# Replacements in a minibinder against CmtAc

The target was the p-cumate dioxygenase small subunit (CmtAc) from Spongiibacteraceae.

Target sequence: MKNYKCVSDISKSDIEDFIVEESYLIDSWKLEEWYSLFSTGGSYLVPSTDIDYNSSPAENLFYIADDYFRLGERVKRLLKRNAHSEFPRSKVLHQNTNFRIISSDLDTLYASCNFLIHRTKIDTVKCFYGTAYYKFNVDGGEIKIKEKRLAMATEGLRKQGRISIIL

Starting binder sequence: SPPSPWRVIEAALSSPDLKITVEVIGAAIFIRDEDGKNILPDAMEIRRLSPDRLKVVIWFEHDGRDYELSLLLERVN

Predicted starting complex, target first:
């Protein structure tokens, strides 16, 4: 296990391995372990599909705009046995491609990848796809998520339904 | 945090047996029960009706029961 001192120690292959592990945790419903990948004060954002993906949460409505505390509560809610939207739990598969390091500053590494997620429940299959934008930092020698922003490529979610899983 | 560009102009809950308050703060919708405790949505659907109006549907669970909340939001000028 690598011990990172700062964001300049993080390679592209480190980011790829991190996101591969993140997706495994989400798909396995190991959501407490997934939540631990976030830095304290980190955020999880899913903008509406009808706005600029860079839009500020202060100016537009998001499907999800969680700070660290709300994200923790979302994880707890999803893991309850009787969570309506995800009981019984969906089968979820993340496929991530086109990994990029966008830029970095002193304490933050900016990266992105494309995501393709299939969610299967009973006889329904739904597909979510777009670009995931990450802000990473280093804390305690580990890579942490400072922000995960899911920019959906689909126009609206009317027929495909709701966002009820972790993307 | 600046006030939300959206305000709730209509709200309809799927059952009268739960009293809630709904507020839009920033980009997020907050739902509270009668005790003031936050209710976290299980799922949300957003449909733009016009540049200044959104239809939002929220699904959540409270005390073992499932609810659907329909909102009409209007952009604050």
């Amino acid at each position: 296990m690598k011990n990172y001192k700062c964001v300049s120690d993080i390679s592209k292959s480190d980011i790829e391995d991190f996101i591969v592990e993140e997706s495994y945790l989400i798909d396995s419903w190991k959501l407490e372990e997934w939540y631990s990948l976030f830095s304290t004060g980190g955020s999880y954002l899913v903008p509406s599909t009808d706005i600029d993906y860079n839009s500020s949460p202060a100016e537009n409505l998001f499907y999800i705009a969680d700070d660290y505390f709300r994200l923790g509560e979302r994880v707890k809610r999803l893991l309850k046995r009787n969570a309506h939207s995800e009981f019984p739990r969906s089968k979820v598969l993340h496929q991530n491609t086109n990994f990029r390091i966008i830029s970095s500053d002193l304490d933050t590494l900016y990266a992105s990848c494309n995501f393709l997620i299939h969610r299967t429940k009973i006889d329904t299959v739904k597909c979510f796809y777009g670009t995931a934008y990450y802000k990473f930092n280093v804390d305690g020698g580990e890579i942490k998520i400072k922000e995960k922003r899911l920019a959906m490529a689909t126009e609206g979610l009317r027929k495909q339904g709701r966002i009820s899983i972790i993307l | 945090s600046p006030p939300s560009p959206w305000r709730v102009i209509e709200a309809a809950l799927s059952s009268p047996d739960l009293k809630i308050t709904v507020e839009v703060i920033g980009a997020a919708i907050f739902i509270r029960d009668e005790d003031g405790k936050n209710i976290l949505p299980d799922a949300m659907e957003i449909r733009r009706l016009s540049p200044d109006r959104l239809k939002v549907v929220i699904w959540f669970e409270h005390d073992g029961r499932d609810y659907e909340l329909s909102l009409l939001l209007e952009r604050v000028n």

Every structure and outcome here came from computational prediction, and none from laboratory measurement.

## p.Ala27Pro + p.Ala43Ser + p.His62Tyr

This variant's predicted affinity roughly matched that of the incumbent, the best design so far, here the starting binder. In a binder loop, Pro27 kept alanine's backbone hydrogen bond to target Phe62 and added packing against Ala65. On the binder's fourth strand, Ser43 lay against target Arg162 and Ser164, as alanine had. Binder position 62 made no lasting contact with either side chain. The starting design stayed.

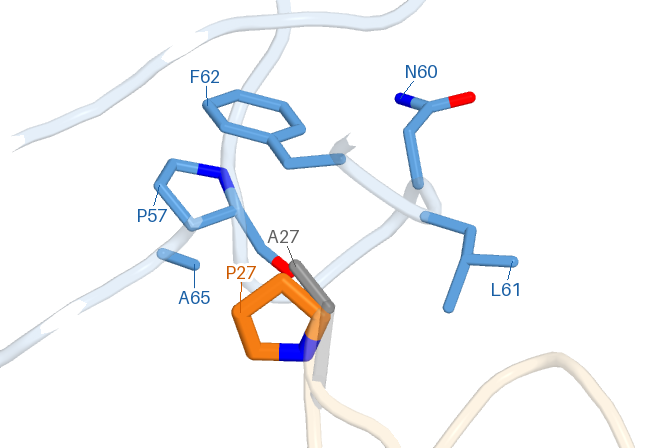
Binder p.Ala27Pro near target Leu61, Phe62 and Ala65, with the old side chain gray, the new one orange and target residues blue. In every panel, a dashed line is a polar contact in that particular model; the text counts only contacts that most of the models share.

## p.Phe30Gln + p.Asp42Gln + p.Glu45Trp

According to the model, these replacements likely diminished binding. Binder Phe30 had rested against target Arg70, Asp42 had formed a salt bridge with target Arg77, and Glu45 had only grazed the target. The variant could not be placed reliably, so its contacts were unknown. Removing an aromatic ring and a negative charge beside arginines was a plausible cost. The replacements were discarded.

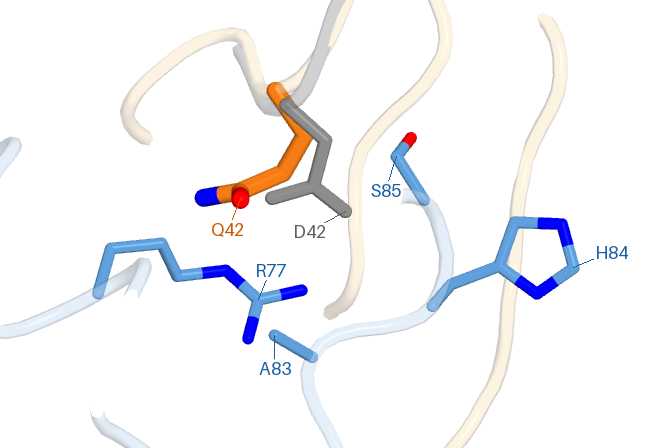
Binder p.Asp42Gln near target Arg77, His84 and Ser85, with the variant laid onto the earlier design's pose.

## p.Leu40Glu + p.Ile46Asn + p.Leu73Ile

The modelled interaction lost strength against the incumbent, and no dependable pose emerged. Binder Leu40 had packed against target Glu73, where a glutamate might be repelled. Binder Ile46 had covered target Leu61 and Tyr63, a nonpolar patch probably ill suited to asparagine, and binder Leu73 had also touched Leu61. Any of the changes could have been responsible, and none was kept.

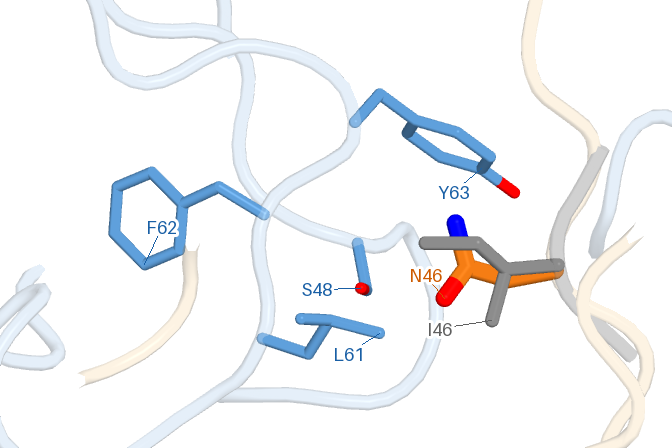
Binder p.Ile46Asn near target Leu61, Phe62 and Tyr63, with the variant laid onto the earlier design's pose.

## p.Pro5Arg + p.Pro41Ala + p.Glu61Asp

Under these replacements, predicted affinity held steady. Binder Arg5 largely gave up proline's packing on target Ala58 and Glu59, while Ala41 gained a backbone hydrogen bond to target Arg74. The shorter binder Asp61 kept the salt bridge with target Arg77 but lost the one with Lys80. Gains and losses may have cancelled, and the incumbent stood.

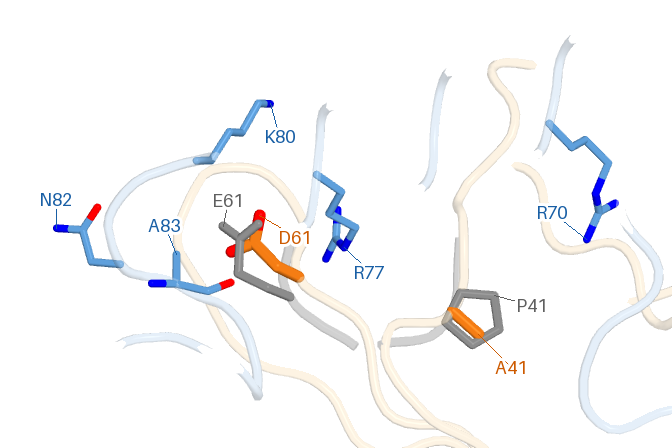
Binder p.Glu61Asp and p.Pro41Ala near target Arg70, Arg77 and Lys80.

## p.Ala27Ile + p.Val56Ile + p.Leu73Arg

Computed affinity was level with the incumbent's. Binder Ile27 preserved the backbone bond to target Phe62 and traded packing on Pro57 for Ala65. Around target Leu61, the larger binder Ile56 moved into contact as Arg73 and Leu54 drew away. Nonpolar cover of that leucine appeared to have been redistributed rather than increased. Nothing was carried forward.

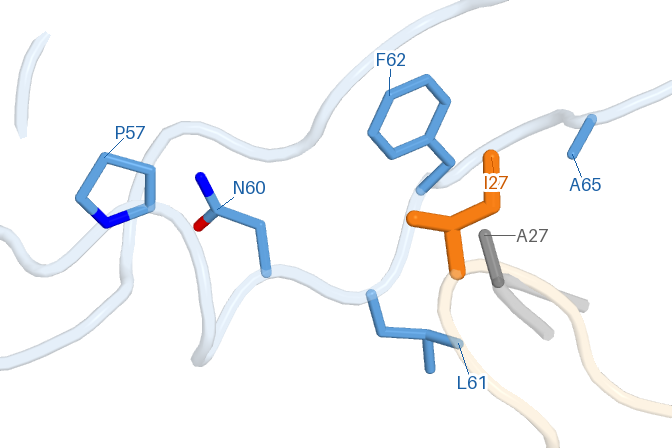
Binder p.Ala27Ile near target Pro57, Phe62 and Ala65.

## p.Asp42Arg + p.Ala43Met + p.Ile46Leu

The prediction was that this set likely weakened binding. Binder Arg42 put a positive charge where aspartate had paired with target Arg77, making repulsion a reasonable suspicion. Met43 added bulk where alanine had met target Arg162 and Ser164, and Leu46 altered the branching over target Leu61 and Tyr63. Without a trustworthy pose, these effects could not be separated. The set was dropped.

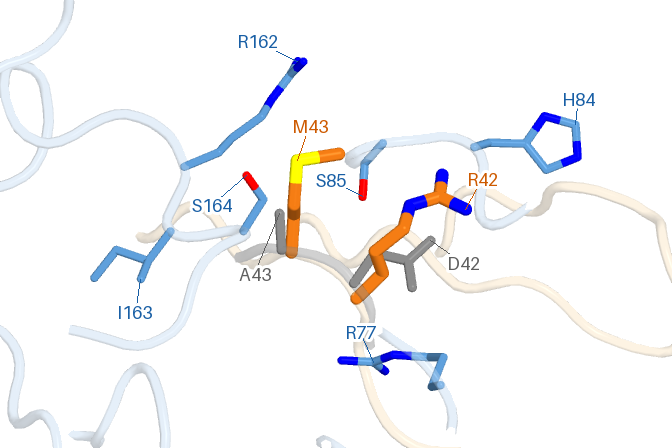
Binder p.Asp42Arg and p.Ala43Met near target Arg77, Arg162 and Ser164.

## p.Ala43Leu + p.Glu45Pro + p.Leu54Pro

The predicted interaction kept the incumbent's strength. Binder Leu43 left alanine's partners for a hydrophobic cluster of target Val46, Tyr63, Ile64, Leu157 and Ile163. Pro45 settled against target Leu157, and Pro54 still touched target Leu61. However, binder Ala27 lost its backbone bond to target Phe62, and binder Lys37 approached the like-charged target Lys80, perhaps offsetting the new packing. The incumbent remained.

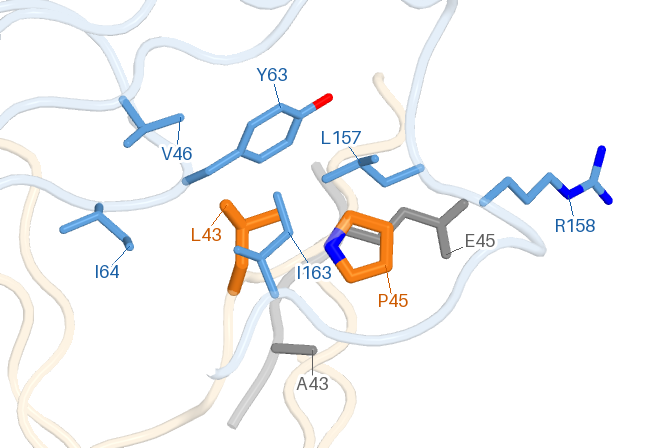
Binder p.Ala43Leu and p.Glu45Pro near target Tyr63, Ile64, Leu157 and Ile163, with the old binder laid onto the new pose.

## p.Ile29Gly + p.Asp42Thr + p.Asp66Glu

With these changes, expected affinity hardly moved. Binder Gly29 gave up isoleucine's packing on target Leu61, and Thr42 leaned on target Arg77 without a salt bridge. The longer binder Glu66 stayed against target His84 and reached Ser85 with new hydrogen bonds. The salt bridge at position 42 thus seemed dispensable, at least with new polar contacts nearby. The variant was not adopted.

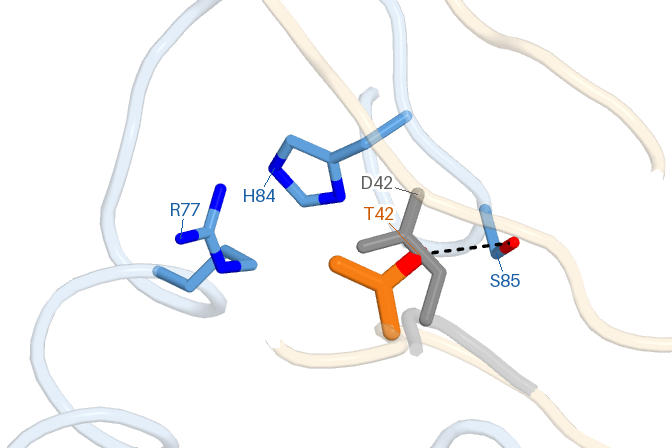
Binder p.Asp42Thr near target Arg77, His84 and Ser85.

## p.Gly26Pro + p.Ala27Pro + p.Ala43Ser

Predicted affinity increased greatly relative to the incumbent. Binder Gly26 had only brushed target Pro57, whereas Pro26 packed against Glu59 and Leu61. Pro27 held the backbone bond to target Phe62 and packed on Ala65. Ser43 now lay against target Ile64 and Ile163, hydrogen bonding to the latter's backbone.

Adjacent prolines restrict a loop's motion and may have held this one in a fitting shape. Pro27 and Ser43 had brought no gain alongside p.His62Tyr, which pointed toward Pro26, although it was never tested alone. This variant became the incumbent.

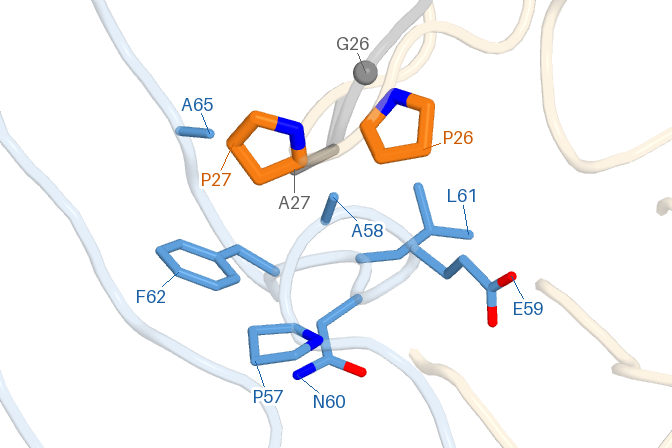
Binder p.Ala27Pro and p.Gly26Pro near target Glu59, Leu61, Phe62 and Ala65.

## p.Pro27Ile + p.Arg47Tyr + p.Arg75Lys

By the model's estimate, this combination likely reduced binding sharply. Binder Ile27 kept the bond to target Phe62 but lost Ala65, and neighboring Pro26 came away from target Glu59 and Leu61. Binder Tyr47 gained packing on target Arg158 and Lys159, while Lys75 preserved arginine's salt bridge with target Glu59. Isoleucine at 27 had been tolerated beside Gly26, so any harm from it probably involved displacing Pro26. The incumbent was retained.

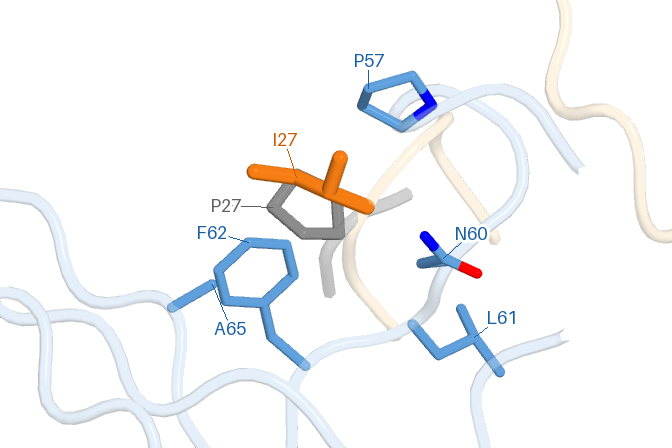
Binder p.Pro27Ile near target Leu61, Phe62 and Ala65.

## p.Pro26Tyr + p.Pro27Tyr + p.Gly64Arg

The computed interaction lost much of the incumbent's strength. Binder Tyr26 found no stable partner in place of target Glu59 and Leu61. Tyr27 still touched target Phe62, but the backbone bond and the packing on Ala65 disappeared. Binder Arg64, like glycine before it, scarcely reached the target. Two large rings apparently could not reproduce the prolines' close fit, and the variant was set aside.

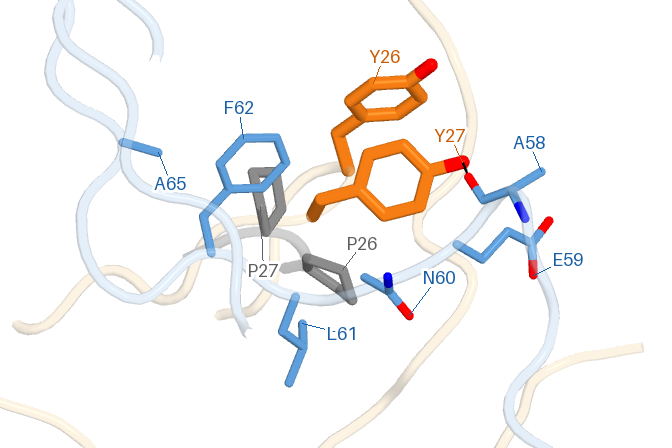
Binder p.Pro27Tyr and p.Pro26Tyr near target Glu59, Leu61, Phe62 and Ala65.

## p.Ser1Gly + p.Met44Leu + p.Arg65Tyr

Under this set, predicted affinity went up. On the binder's fourth strand, Leu44 kept methionine's backbone bond and packing with target Tyr63 but no longer touched Leu61 or Phe62. Binder Gly1 stayed clear of the target, and Tyr65 just skimmed target Ala83. Elsewhere, binder Val24 reached target Leu61, and Leu40 and Pro41 made new contacts with target Arg77. The interface may have settled more snugly, but the replaced residues' own contacts did not explain the gain. All three replacements were carried forward.

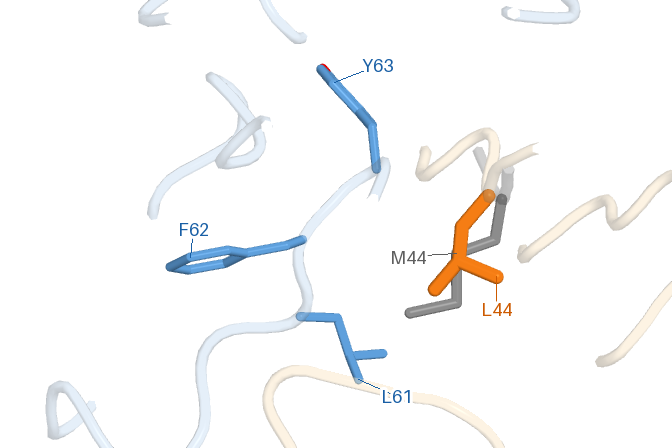
Binder p.Met44Leu near target Leu61, Phe62 and Tyr63.

## p.Pro5Leu + p.Pro26His + p.Ala28Phe

Modelled affinity fell far below the incumbent's. Binder Leu5 touched target Glu59 as proline had. His26 hydrogen bonded to the backbone of target Ala58 but left Leu61, while Phe28 pressed against target Ala65. The unchanged binder Pro27 lost both Ala65 and its backbone bond to target Phe62, suggesting that the new contacts came at the expense of the loop's seating. None was kept.

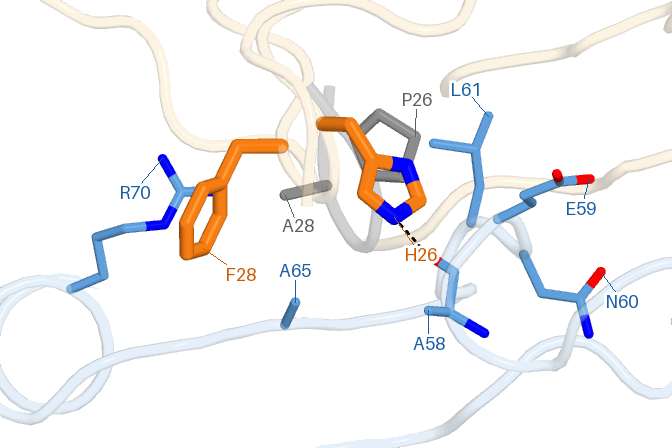
Binder p.Pro26His and p.Ala28Phe near target Ala58, Leu61 and Ala65.

## p.Leu40Tyr + p.Glu45Tyr + p.Gly64Gln

The model indicated that these replacements likely had little effect on binding. Binder Tyr40 kept leucine's packing on target Arg70 and Glu73 and its backbone bond to Arg77, but no longer packed on Arg74 or Arg77. Tyr45 gave up glutamate's contacts with target Lys159 and Gly161, while Gln64 gained packing on target Asn82. These sites seemed fairly tolerant, and the incumbent stayed.

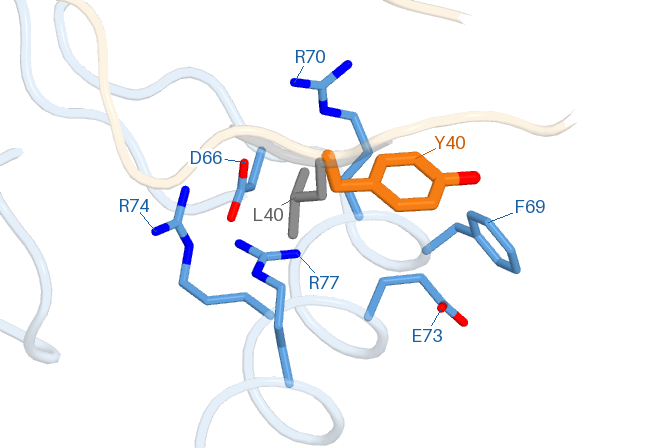
Binder p.Leu40Tyr near target Arg70, Glu73, Arg74 and Arg77.

## p.Ser43Asn + p.Ile46Val + p.Glu61Gln

The predicted interaction was about as strong as the incumbent's. Binder Asn43 retained serine's contacts and added a hydrogen bond to the backbone of target Gly161. The smaller Val46 kept target Tyr63 and touched Ser48 but lost Leu61 and Phe62. Binder Gln61 exchanged packing on target His84 for a hydrogen bond to Ser85. The polar gains may have balanced the lost packing, and the variant was not adopted.

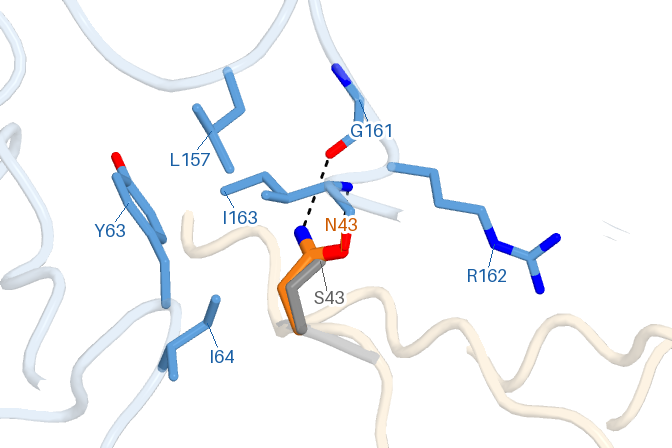
Binder p.Ser43Asn near target Ile64, Gly161, Arg162 and Ile163.

## The final design

The best design carried p.Ser1Gly + p.Gly26Pro + p.Ala27Pro + p.Ala43Ser + p.Met44Leu + p.Arg65Tyr. It was predicted to bind far better than the starting binder, with a confidently modelled interface.

Final binder sequence: GPPSPWRVIEAALSSPDLKITVEVIPPAIFIRDEDGKNILPDSLEIRRLSPDRLKVVIWFEHDGYDYELSLLLERVN

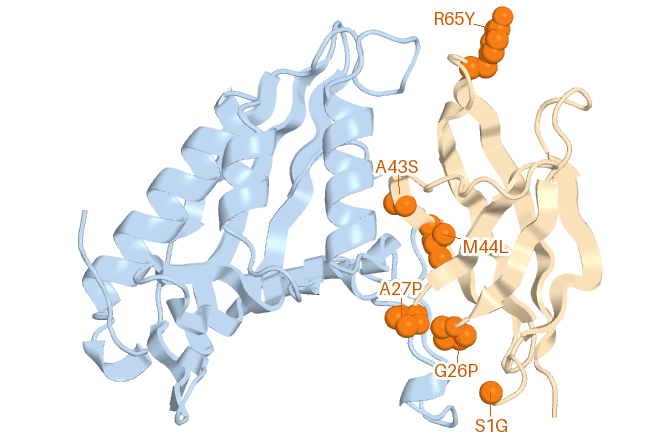
The whole final complex, with the target pale blue, the binder pale orange and side chains that differ from the start as orange spheres.

## What the predictions favored against CmtAc

The predictions favored a compact, rigid binder loop against target Glu59 to Ala65. Prolines at binder positions 26 and 27 supplied this, with a backbone bond to target Phe62. Once both were present, every variant that replaced either fared far worse, though always with other changes aboard.

Along the binder's fourth strand, they favored a small polar residue at 43 to meet the backbone of target Ile163, leucine at 44 against target Tyr63, and isoleucine or valine at 46. Binder Val24 and Ile29 added nonpolar cover for target Leu61.

Facing target Arg70, Arg74 and Arg77, the preferred design had aromatic Phe30, hydrophobic Leu40 and acidic Asp42, although tyrosine at 40 and threonine at 42 were tolerated. The changes to avoid, each inferred from combined replacements, were bulky rings at binder positions 26 to 28, glutamate at 40, arginine at 42, and polar amides at 30 or 46.